Fitting a helical minibinder to a Streptomyces oxidase-family protein

How does a small helical protein hold on to a surface made mostly of strands, where nonpolar side chains lie beside acids and arginines? It has to cover the nonpolar ones without stranding the charges away from water or a partner. Our target is a pyridoxamine 5'-phosphate oxidase family protein from Streptomyces. All structures and binding effects here are computed predictions, with no experimental measurements behind them.

The target sequence is: MPLDEAECRRLLGTHGVGRIAVFTSEGPSVLPVNYMTAGPAIAFRTAADTAAARAGGTEAAFEVDHIDDVTAEGWSVQAVGLLEAVTDPDERQNLVVTARTHPWAGGIRVHWMKLTPVRLTGRRVVHG

The starting binder is: ESEKIFKIFTNILKKAGKGFSPEVVRELIEEMEEYFEENSKNPRSFLLIAMLILHRHFRRRHRGSRSFDEESPEFHRILRQLWALYKEFENQ

Predicted complex (target, then binder):
């Protein structure tokens, strides 16, 4: 059951756990991320030596889902867009404030990345 | 072109072996068809989404062994096959 973009945006919410897929010169990689939304963007932190950090400047994909283990019902949301490092100091500070439940957020060895979706897609999984 | 990549993806899944019953393959194909119908003629974005959908299925199949999904030989084999397909589209 496909979802329109407004429904996808609502389900994406303000934060959660998702996955990002990238292709790098070393090959394909899928990584779990703790994400939050920043306007249209999906932002997350990563270490400098990860595939996500190396894939800055390339197209990447993101996915989040919530499917009930008992009923097998739920939803998934996907996004494709440009992945880039967050280099603007004010933008980084806003992300740090939002993520302040993390003691070392915005400290040494924290690299903020954002994926700016070209489009959001999603589906609702129903028991049929 | 989109039809060709879809066929190649389907064939990769059918040859994947353990964990890819006809029912599972059908479900994965239906999910990818919904993506195509709504959003993309872009082969790169198709392949990126396919990786995520496959990862989700491996993650759910190996519940209780979360670290196993990155170390699964089957997942990595399929990922390499998708990588080869992506490189073909880069050369167009």
């Amino acid at each position: 059951m496909p979802l329109d973009e407004a429904e996808c945006r609502r389900l994406l919410g303000t934060h959660g756990v998702g996955r990002i897929a990238v292709f790098t010169s070393e090959g394909p990689s899928v990584l779990p991320v703790n994400y939050m939304t920043a306007g249209p963007a999906i932002a997350f932190r990563t270490a400098a030596d990860t595939a996500a950090a190396r894939a800055g400047g390339t197209e990447a994909a993101f996915e989040v889902d919530h499917i009930d283990d008992v009923t097998a019902e739920g939803w998934s949301v996907q996004a494709v867009g440009l992945l880039e490092a967050v280099t603007d100091p004010d933008e980084r500070q806003n992300l740090v404030v939002t993520a302040r439940t993390h003691p070392w957020a915005g400290g040494i060895r924290v690299h903020w990345m954002k994926l700016t979706p070209v489009r959001l897609t999603g589906r609702r999984v129903v028991h049929g | 072109e989109s039809e060709k990549i879809f066929k190649i993806f389907t064939n990769i899944l059918k040859k994947a072996g353990k964990g890819f019953s006809p029912e599972v393959v059908r479900e994965l194909i239906e999910e990818m068809e919904e993506y195509f119908e709504e959003n993309s003629k872009n082969p790169r974005s198709f392949l990126l989404i396919a990786m995520l959908i496959l990862h989700r299925h491996f993650r759910r199949r190996h519940r209780g062994s979360r670290s196993f999904d990155e170390e699964s030989p089957e997942f990595h084999r399929i990922l390499r096959q998708l990588w080869a397909l992506y490189k073909e589209f880069e050369n167009q």

Each mutant is built on the current lead and compared with it, beginning with this starting binder. Target residues are identified as such, and all others belong to the binder.

Q: L52, on helix 3, nestles among target R19, I20, A21, A61, F62 and E63. On helix 2, E34 pairs with target R123 and E38 touches target P2. What do E34D, E38Q and L52V do?

A: The modelled interaction gets weaker. V52 reaches only target A21 and E63, D34 and Q38 have no steady partners, and the binder shifts. Shorter side chains probably fall short, though the three substitutions share the blame.

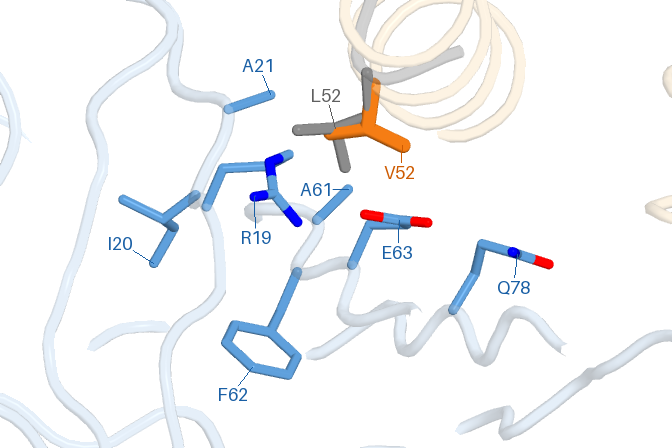
L52V near target R19, A21, A61 and E63, with the old side chain gray, the new one orange and target residues blue. Each close-up shows one of several predicted models, with close polar atoms joined by dashes; the text follows the consensus of the predictions, so the two can differ.

Q: Also on helix 3, L48 lies against target A21, V22, F23, E59 and A60, and I49 against target Q78 and V80. What about L48I, I49T and L52Y?

A: This mutant falls far behind in the prediction and has no dependable binding pose. Three close-packed side chains change shape at once, which may be more than the surface can accommodate.

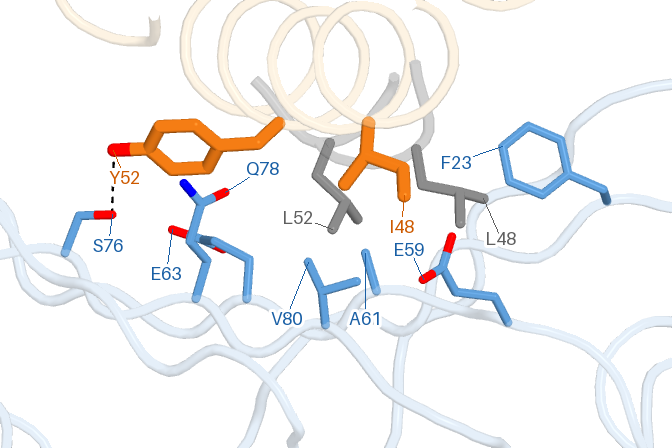
L52Y and L48I near target F23, E59, A61, E63 and Q78.

Q: L47 rests on target F23, while E70, on helix 4, grazes target V30 and P32. Do L47M and E70N matter?

A: The prediction hardly moves, so the lead stays. M47 keeps the contact with target F23, as suits a flexible nonpolar replacement. N70 hydrogen-bonds to the backbone of target V30, with no evident net benefit.

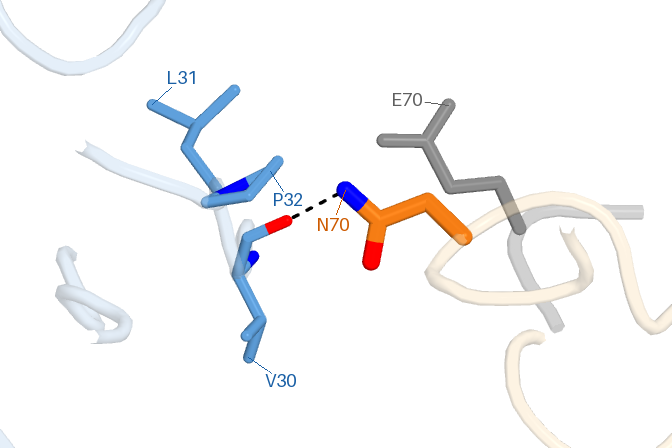
E70N beside target V30, L31 and P32.

Q: R44, early in helix 3, touches target F23 and holds target E59 by a salt bridge and a backbone hydrogen bond. What happens with R44P and, in the nonpolar patch, L48A?

A: The pair comes out behind in the prediction. P44 only brushes target F23, and A48 touches just target A61. Proline cannot supply arginine's polar bonds and alanine covers little surface, so either could be costly.

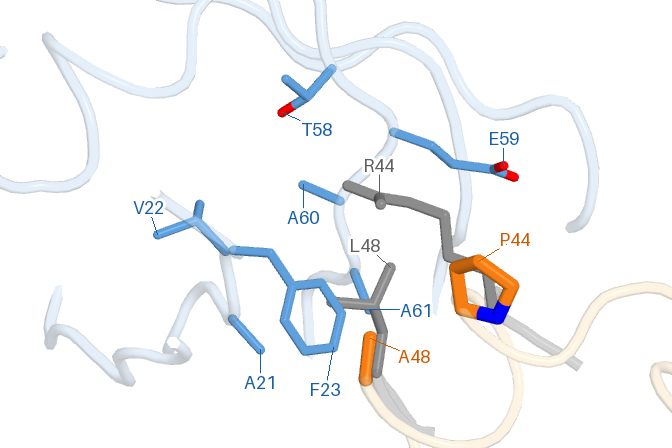
L48A and R44P near target A21, F23, E59 and A61.

Q: F75, on helix 5, makes only glancing contact with target V30. Suppose F75A joins R44E and L52Q, at the two positions we have just met?

A: Predicted binding weakens. E44 puts an acid near target E59, and A75 has no steady contact. Q52 hydrogen-bonds to the backbone of target R19 and A61, but those bonds may not repay the cost of burying a polar group.

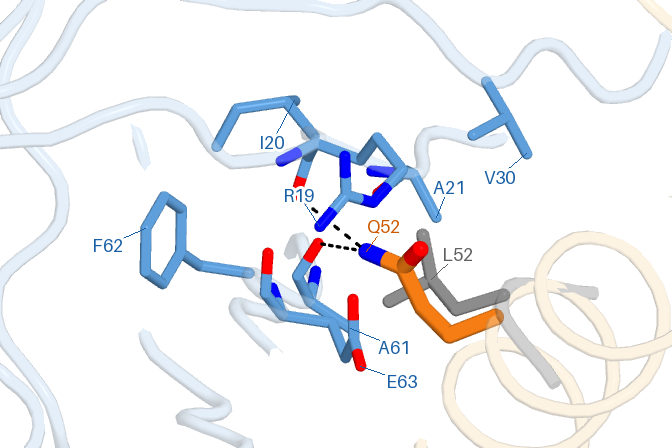
L52Q among target R19, A21, A61 and E63.

Q: R63, in the loop after helix 3, forms a salt bridge with target D69, and L48 lies beside target F23. How do the chemically similar replacements L48V and R63K fare?

A: They land far behind in the prediction, with no reliable pose. Lysine keeps the charge, so suspicion falls on valine. Like isoleucine earlier, it branches next to the backbone and may fit worse than small alanine, though it is not tested alone.

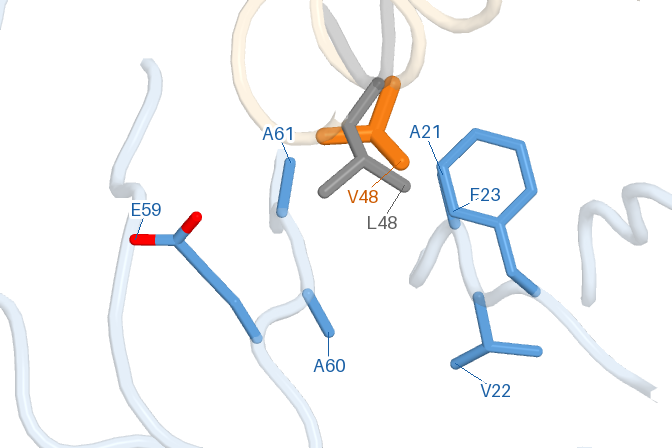
L48V near target A21, V22, F23 and A60.

Q: Further along helix 3, H55 contacts target R19 and V30. R59 pairs with target D65 but sits near the like charge of target R19. What follows from H55T and R59E?

A: The result is a weaker modelled interaction. E59 of the binder now pairs with target R19, and T55 keeps only target V30. Elsewhere, E34 loses target R123 and Y35 loses target T121, so one new salt bridge apparently does not cover the losses.

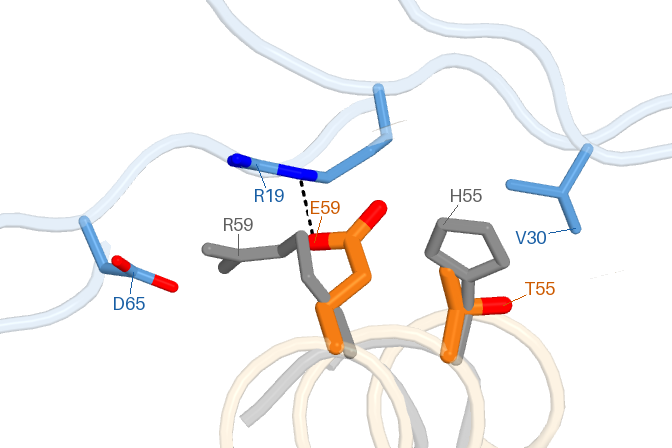
H55T and R59E with target R19, V30 and D65.

Q: S45, on helix 3, touches target V80, and L52 sits over target A21 and A61. What if both grow, through S45L and L52Y?

A: The mutant trails far behind in the prediction, and no convincing pose emerges. Both mutants carrying L52Y behave this way, suggesting that the ring is too bulky here.

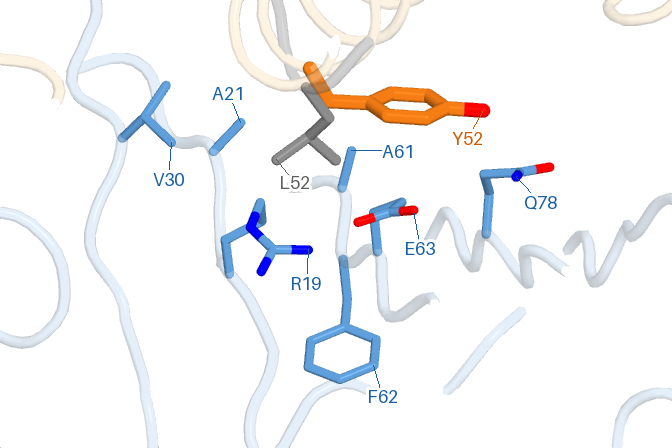
L52Y near target R19, A21, A61 and E63.

Q: N39, on helix 2, touches target T121, and Y86, on helix 5, touches target F23. What do we expect of N39A and Y86N?

A: This mutant comes out ahead in the prediction and becomes the current lead, so both substitutions carry forward. A39 has no steady contact, while N86 still meets target F23. Y35 gains a hydrogen bond to target T121, E38 a salt bridge with target R119, and R80 a contact with target P28. Smaller side chains may let their neighbours settle, but neither earns sole credit.

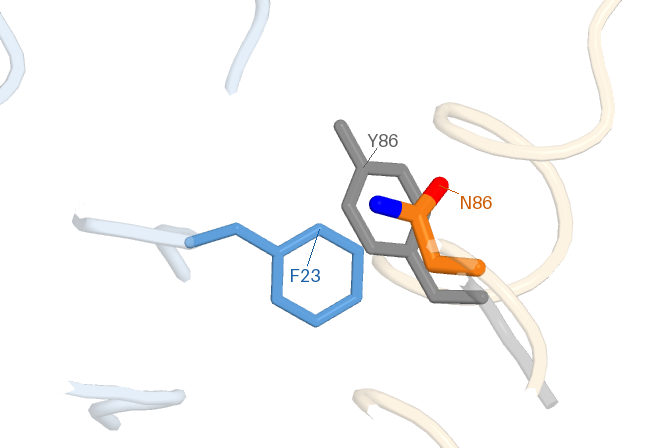
Y86N beside target F23.

Q: L47 leans on target F23, which L82 of helix 5 only skims. How does the lead respond to L47E and L82F?

A: Its modelled interaction gets much weaker. E47 still touches target F23, F82 finds no steady partner, and R44 loses its backbone bond to target E59. A carboxylate is probably a poor neighbour for that nonpolar ring.

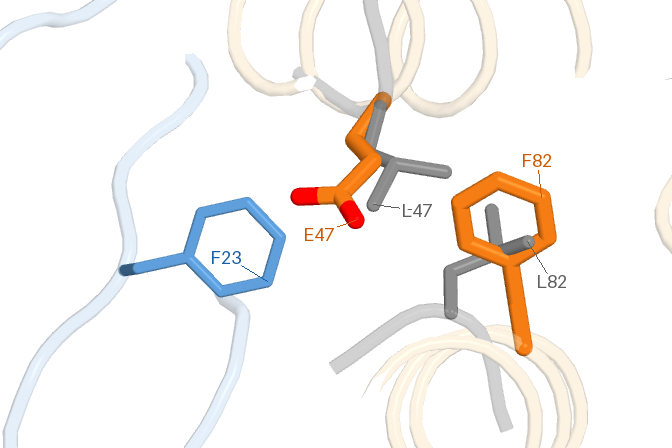
L47E and L82F around target F23.

Q: On helix 5, R80 touches target P28, and W83 spans target F23, E26, G27 and P28. What about R80Y with W83M?

A: They finish level with the lead in the prediction and are not kept. Y80 covers target G27 and P28, while M83 retains all of tryptophan's partners except target E26. This loop seems to accept several kinds of nonpolar cover.

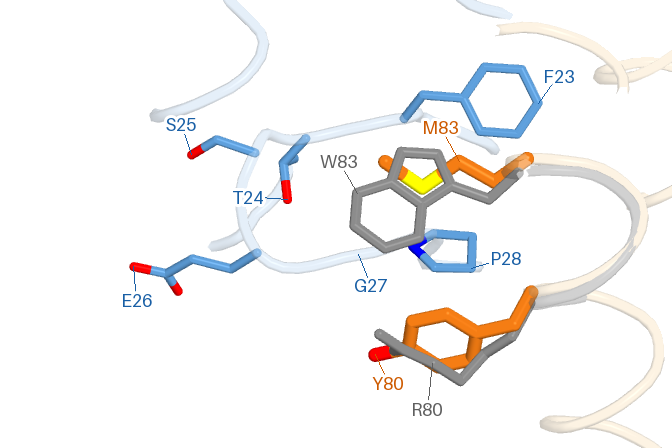
W83M and R80Y along target F23, E26, G27 and P28.

Q: L52 now contacts target R19, A21, A61, F62 and E63, and R80 rests on target P28. Where do L52W and R80K leave us?

A: Far behind in the prediction. W52 touches target A61, E63 and Q78 but misses target R19 and A21, and K80 has no steady contact. R44, S45 and H55 also lose contacts, as if the large ring displaced helix 3.

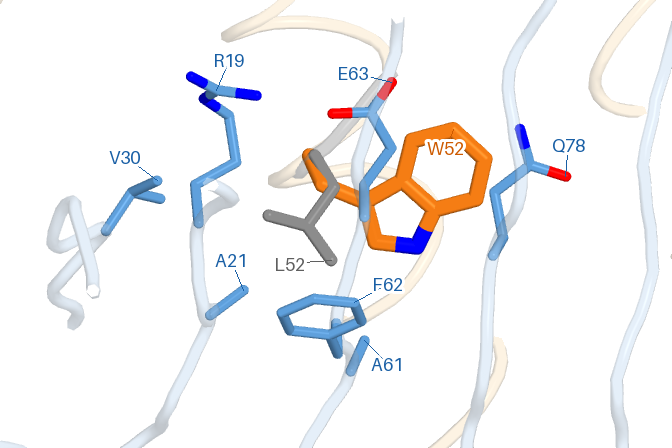
W52, from L52W, near target A21, A61, E63 and Q78.

Q: N42, in the loop before helix 3, hydrogen-bonds to target E59. R56 pairs with target E63 and touches target D65 and S76, while L47 meets target F23. What do N42L, L47A and R56T do?

A: Predicted binding drops sharply. L42 touches target V118 instead, A47 still meets target F23, and T56 scarcely reaches the two acids. Losing polar links at both ends of helix 3, along with nonpolar bulk, plausibly adds up.

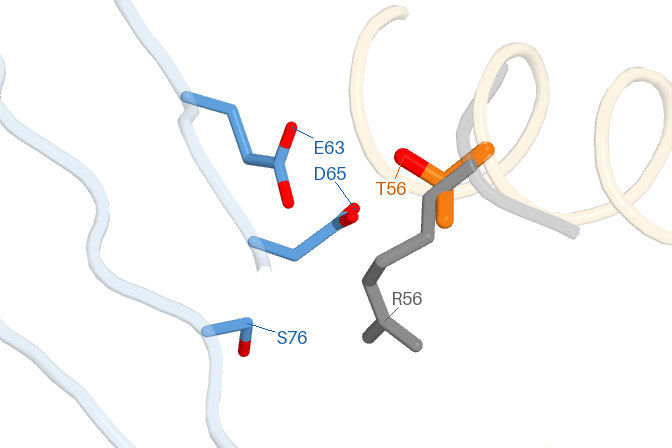
R56T near target E63, D65 and S76.

Q: M51, on helix 3, stretches across target A21, F23, P28 and V30. R44 now hydrogen-bonds to target F23, T58 and E59, and R80 touches target P28. How do R44T, M51L and R80G compare?

A: The modelled interaction weakens. T44 keeps only its packing against target F23, L51 reaches just target F23 and V30, and G80 has no steady contact. Each substitution gives up reach, a likely shared cause.

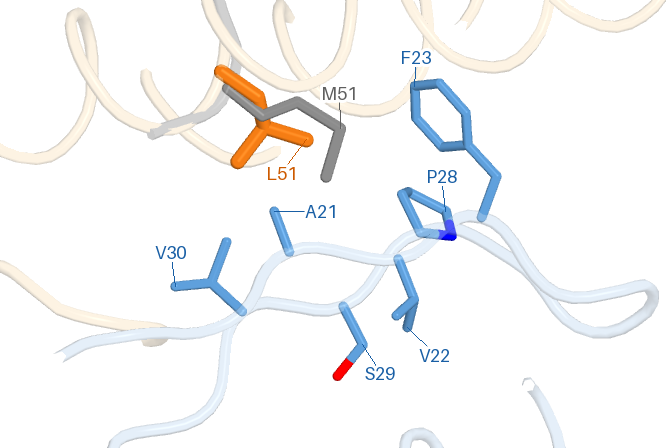
M51L among target A21, F23, P28 and V30.

Q: R59 pairs with target E63 and D65 while lying against target R19. R63 touches target D69, and F75 grazes target V30. What of R59Q, R63N and F75V?

A: The prediction is essentially unchanged, and the lead stands. Q59 hydrogen-bonds to target R19, N63 only brushes target D69, and V75 has no steady contact. R56 picks up a salt bridge with target D65, perhaps compensating.

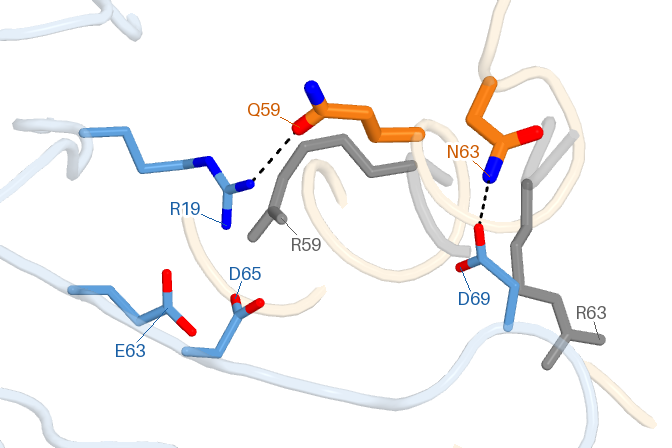
R59Q and R63N near target R19, E63, D65 and D69.

Q: L47 touches target F23, I49 touches target V80, and L52 covers target A21 and A61. What comes of L47G, I49V and L52I?

A: The modelled interaction becomes far weaker. G47 and V49 hardly reach the target, although I52 keeps most of leucine's partners. Thinner packing is a likely cause, and glycine may also destabilize the helix.

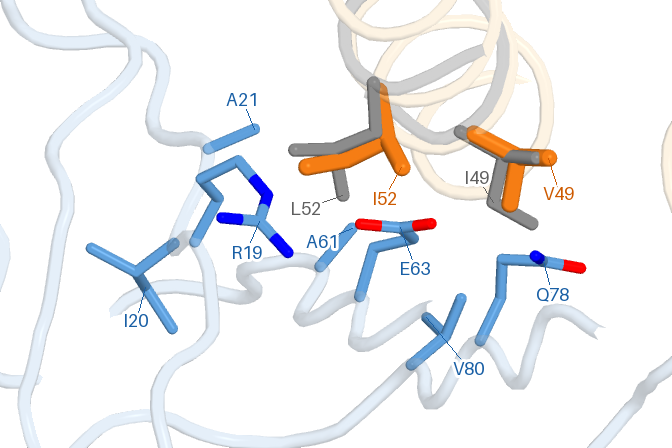
L52I and I49V near target A21, A61, E63 and V80.

Q: E34 pairs with target R123, N42 bonds to target E59, and R59 lies between target R19 and the target acids E63 and D65. What do E34D, N42E and R59E bring?

A: Predicted binding stays about the same, so none is retained. D34 keeps its salt bridge, E42 approaches the like charge of target E59, and binder E59 pairs with target R19. Attraction and repulsion may roughly cancel.

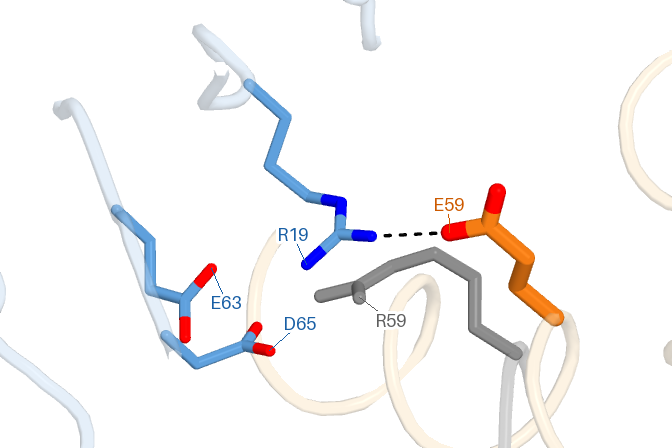
R59E with target R19, E63 and D65.

Q: Y35 hydrogen-bonds to target Q78 and T121, E38 pairs with target R119, and W83 covers the target loop around G27. What happens with Y35F, E38N and W83Q?

A: The mutant slips behind in the prediction. F35 barely reaches target R119 and T121, and N38 trades the salt bridge for a backbone hydrogen bond. Q83 keeps most contacts and bonds to the backbone of target T24, so the losses on helix 2 seem the likelier cause.

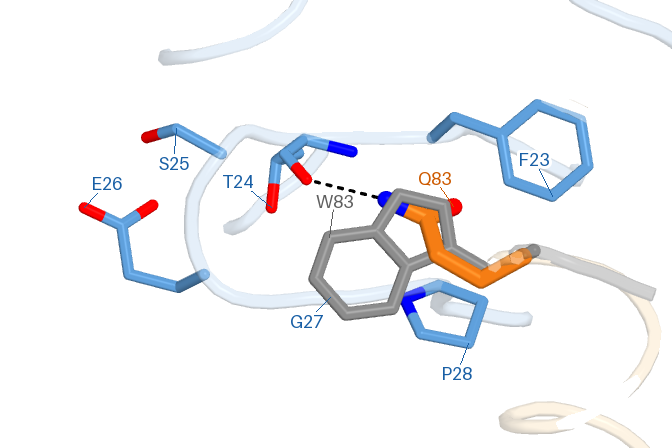
W83Q along target F23, T24, G27 and P28.

Q: S45 hydrogen-bonds to target E59 and touches target V80. H55 contacts target R19 and V30, and R80 meets target P28. How do S45E, H55T and R80Y fare?

A: The modelled interaction gets stronger, and this mutant becomes the current lead. E45 keeps target V80 and gains a salt bridge with target R119, despite sitting near target E59. T55 touches target V30, and Y80 rests on target P28. The new bridge is a plausible reason, but no mutant isolates it.

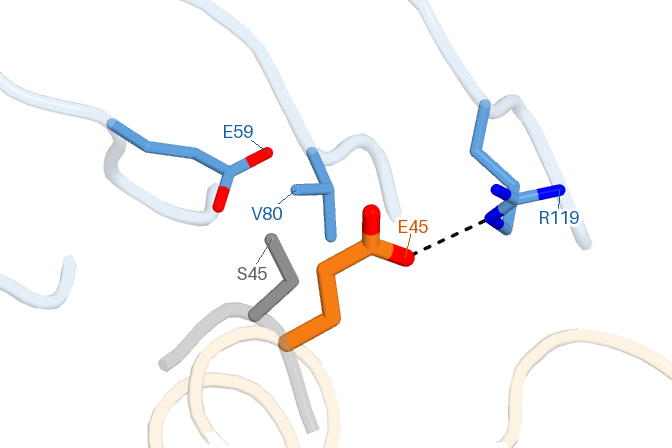
S45E among target E59, V80 and R119.

That lead is the best design overall, carrying N39A, S45E, H55T, R80Y and Y86N. It comes out far ahead of the start in the prediction, with a confidently modelled interface.

Its sequence is: ESEKIFKIFTNILKKAGKGFSPEVVRELIEEMEEYFEEASKNPREFLLIAMLILTRHFRRRHRGSRSFDEESPEFHRILYQLWALNKEFENQ

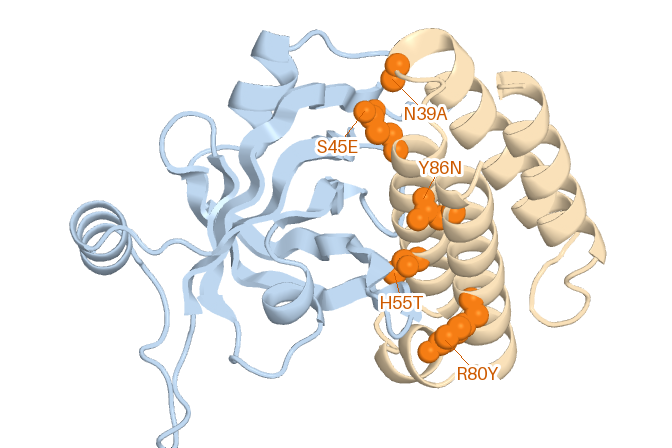
The final complex, with the target pale blue, the binder pale orange and side chains that differ from the start as orange spheres.

What, then, does this target want? The predictions favor a nonpolar centre on helix 3: leucines at 48 and 52 over target A21 and its neighbours, methionine at 51, isoleucine at 49 against target V80, and leucine or methionine at 47 against target F23. Every mutant altering L48 or L52 falls behind, though always with other substitutions present.

Around that centre, they favor R44 beside target E59, R56 facing target E63 and D65, Y35 against target T121, and acids at 34 and 45 for target R123 and R119. Helix 5 covers target F23 and P28, with some latitude at 80 and 83, while positions 59 and 63 also appear adaptable.

The predictions argue against aromatic rings at 52, branching next to the backbone at 48 or 52, an acid or tiny side chain at 47, and giving up central packing for an extra polar bond.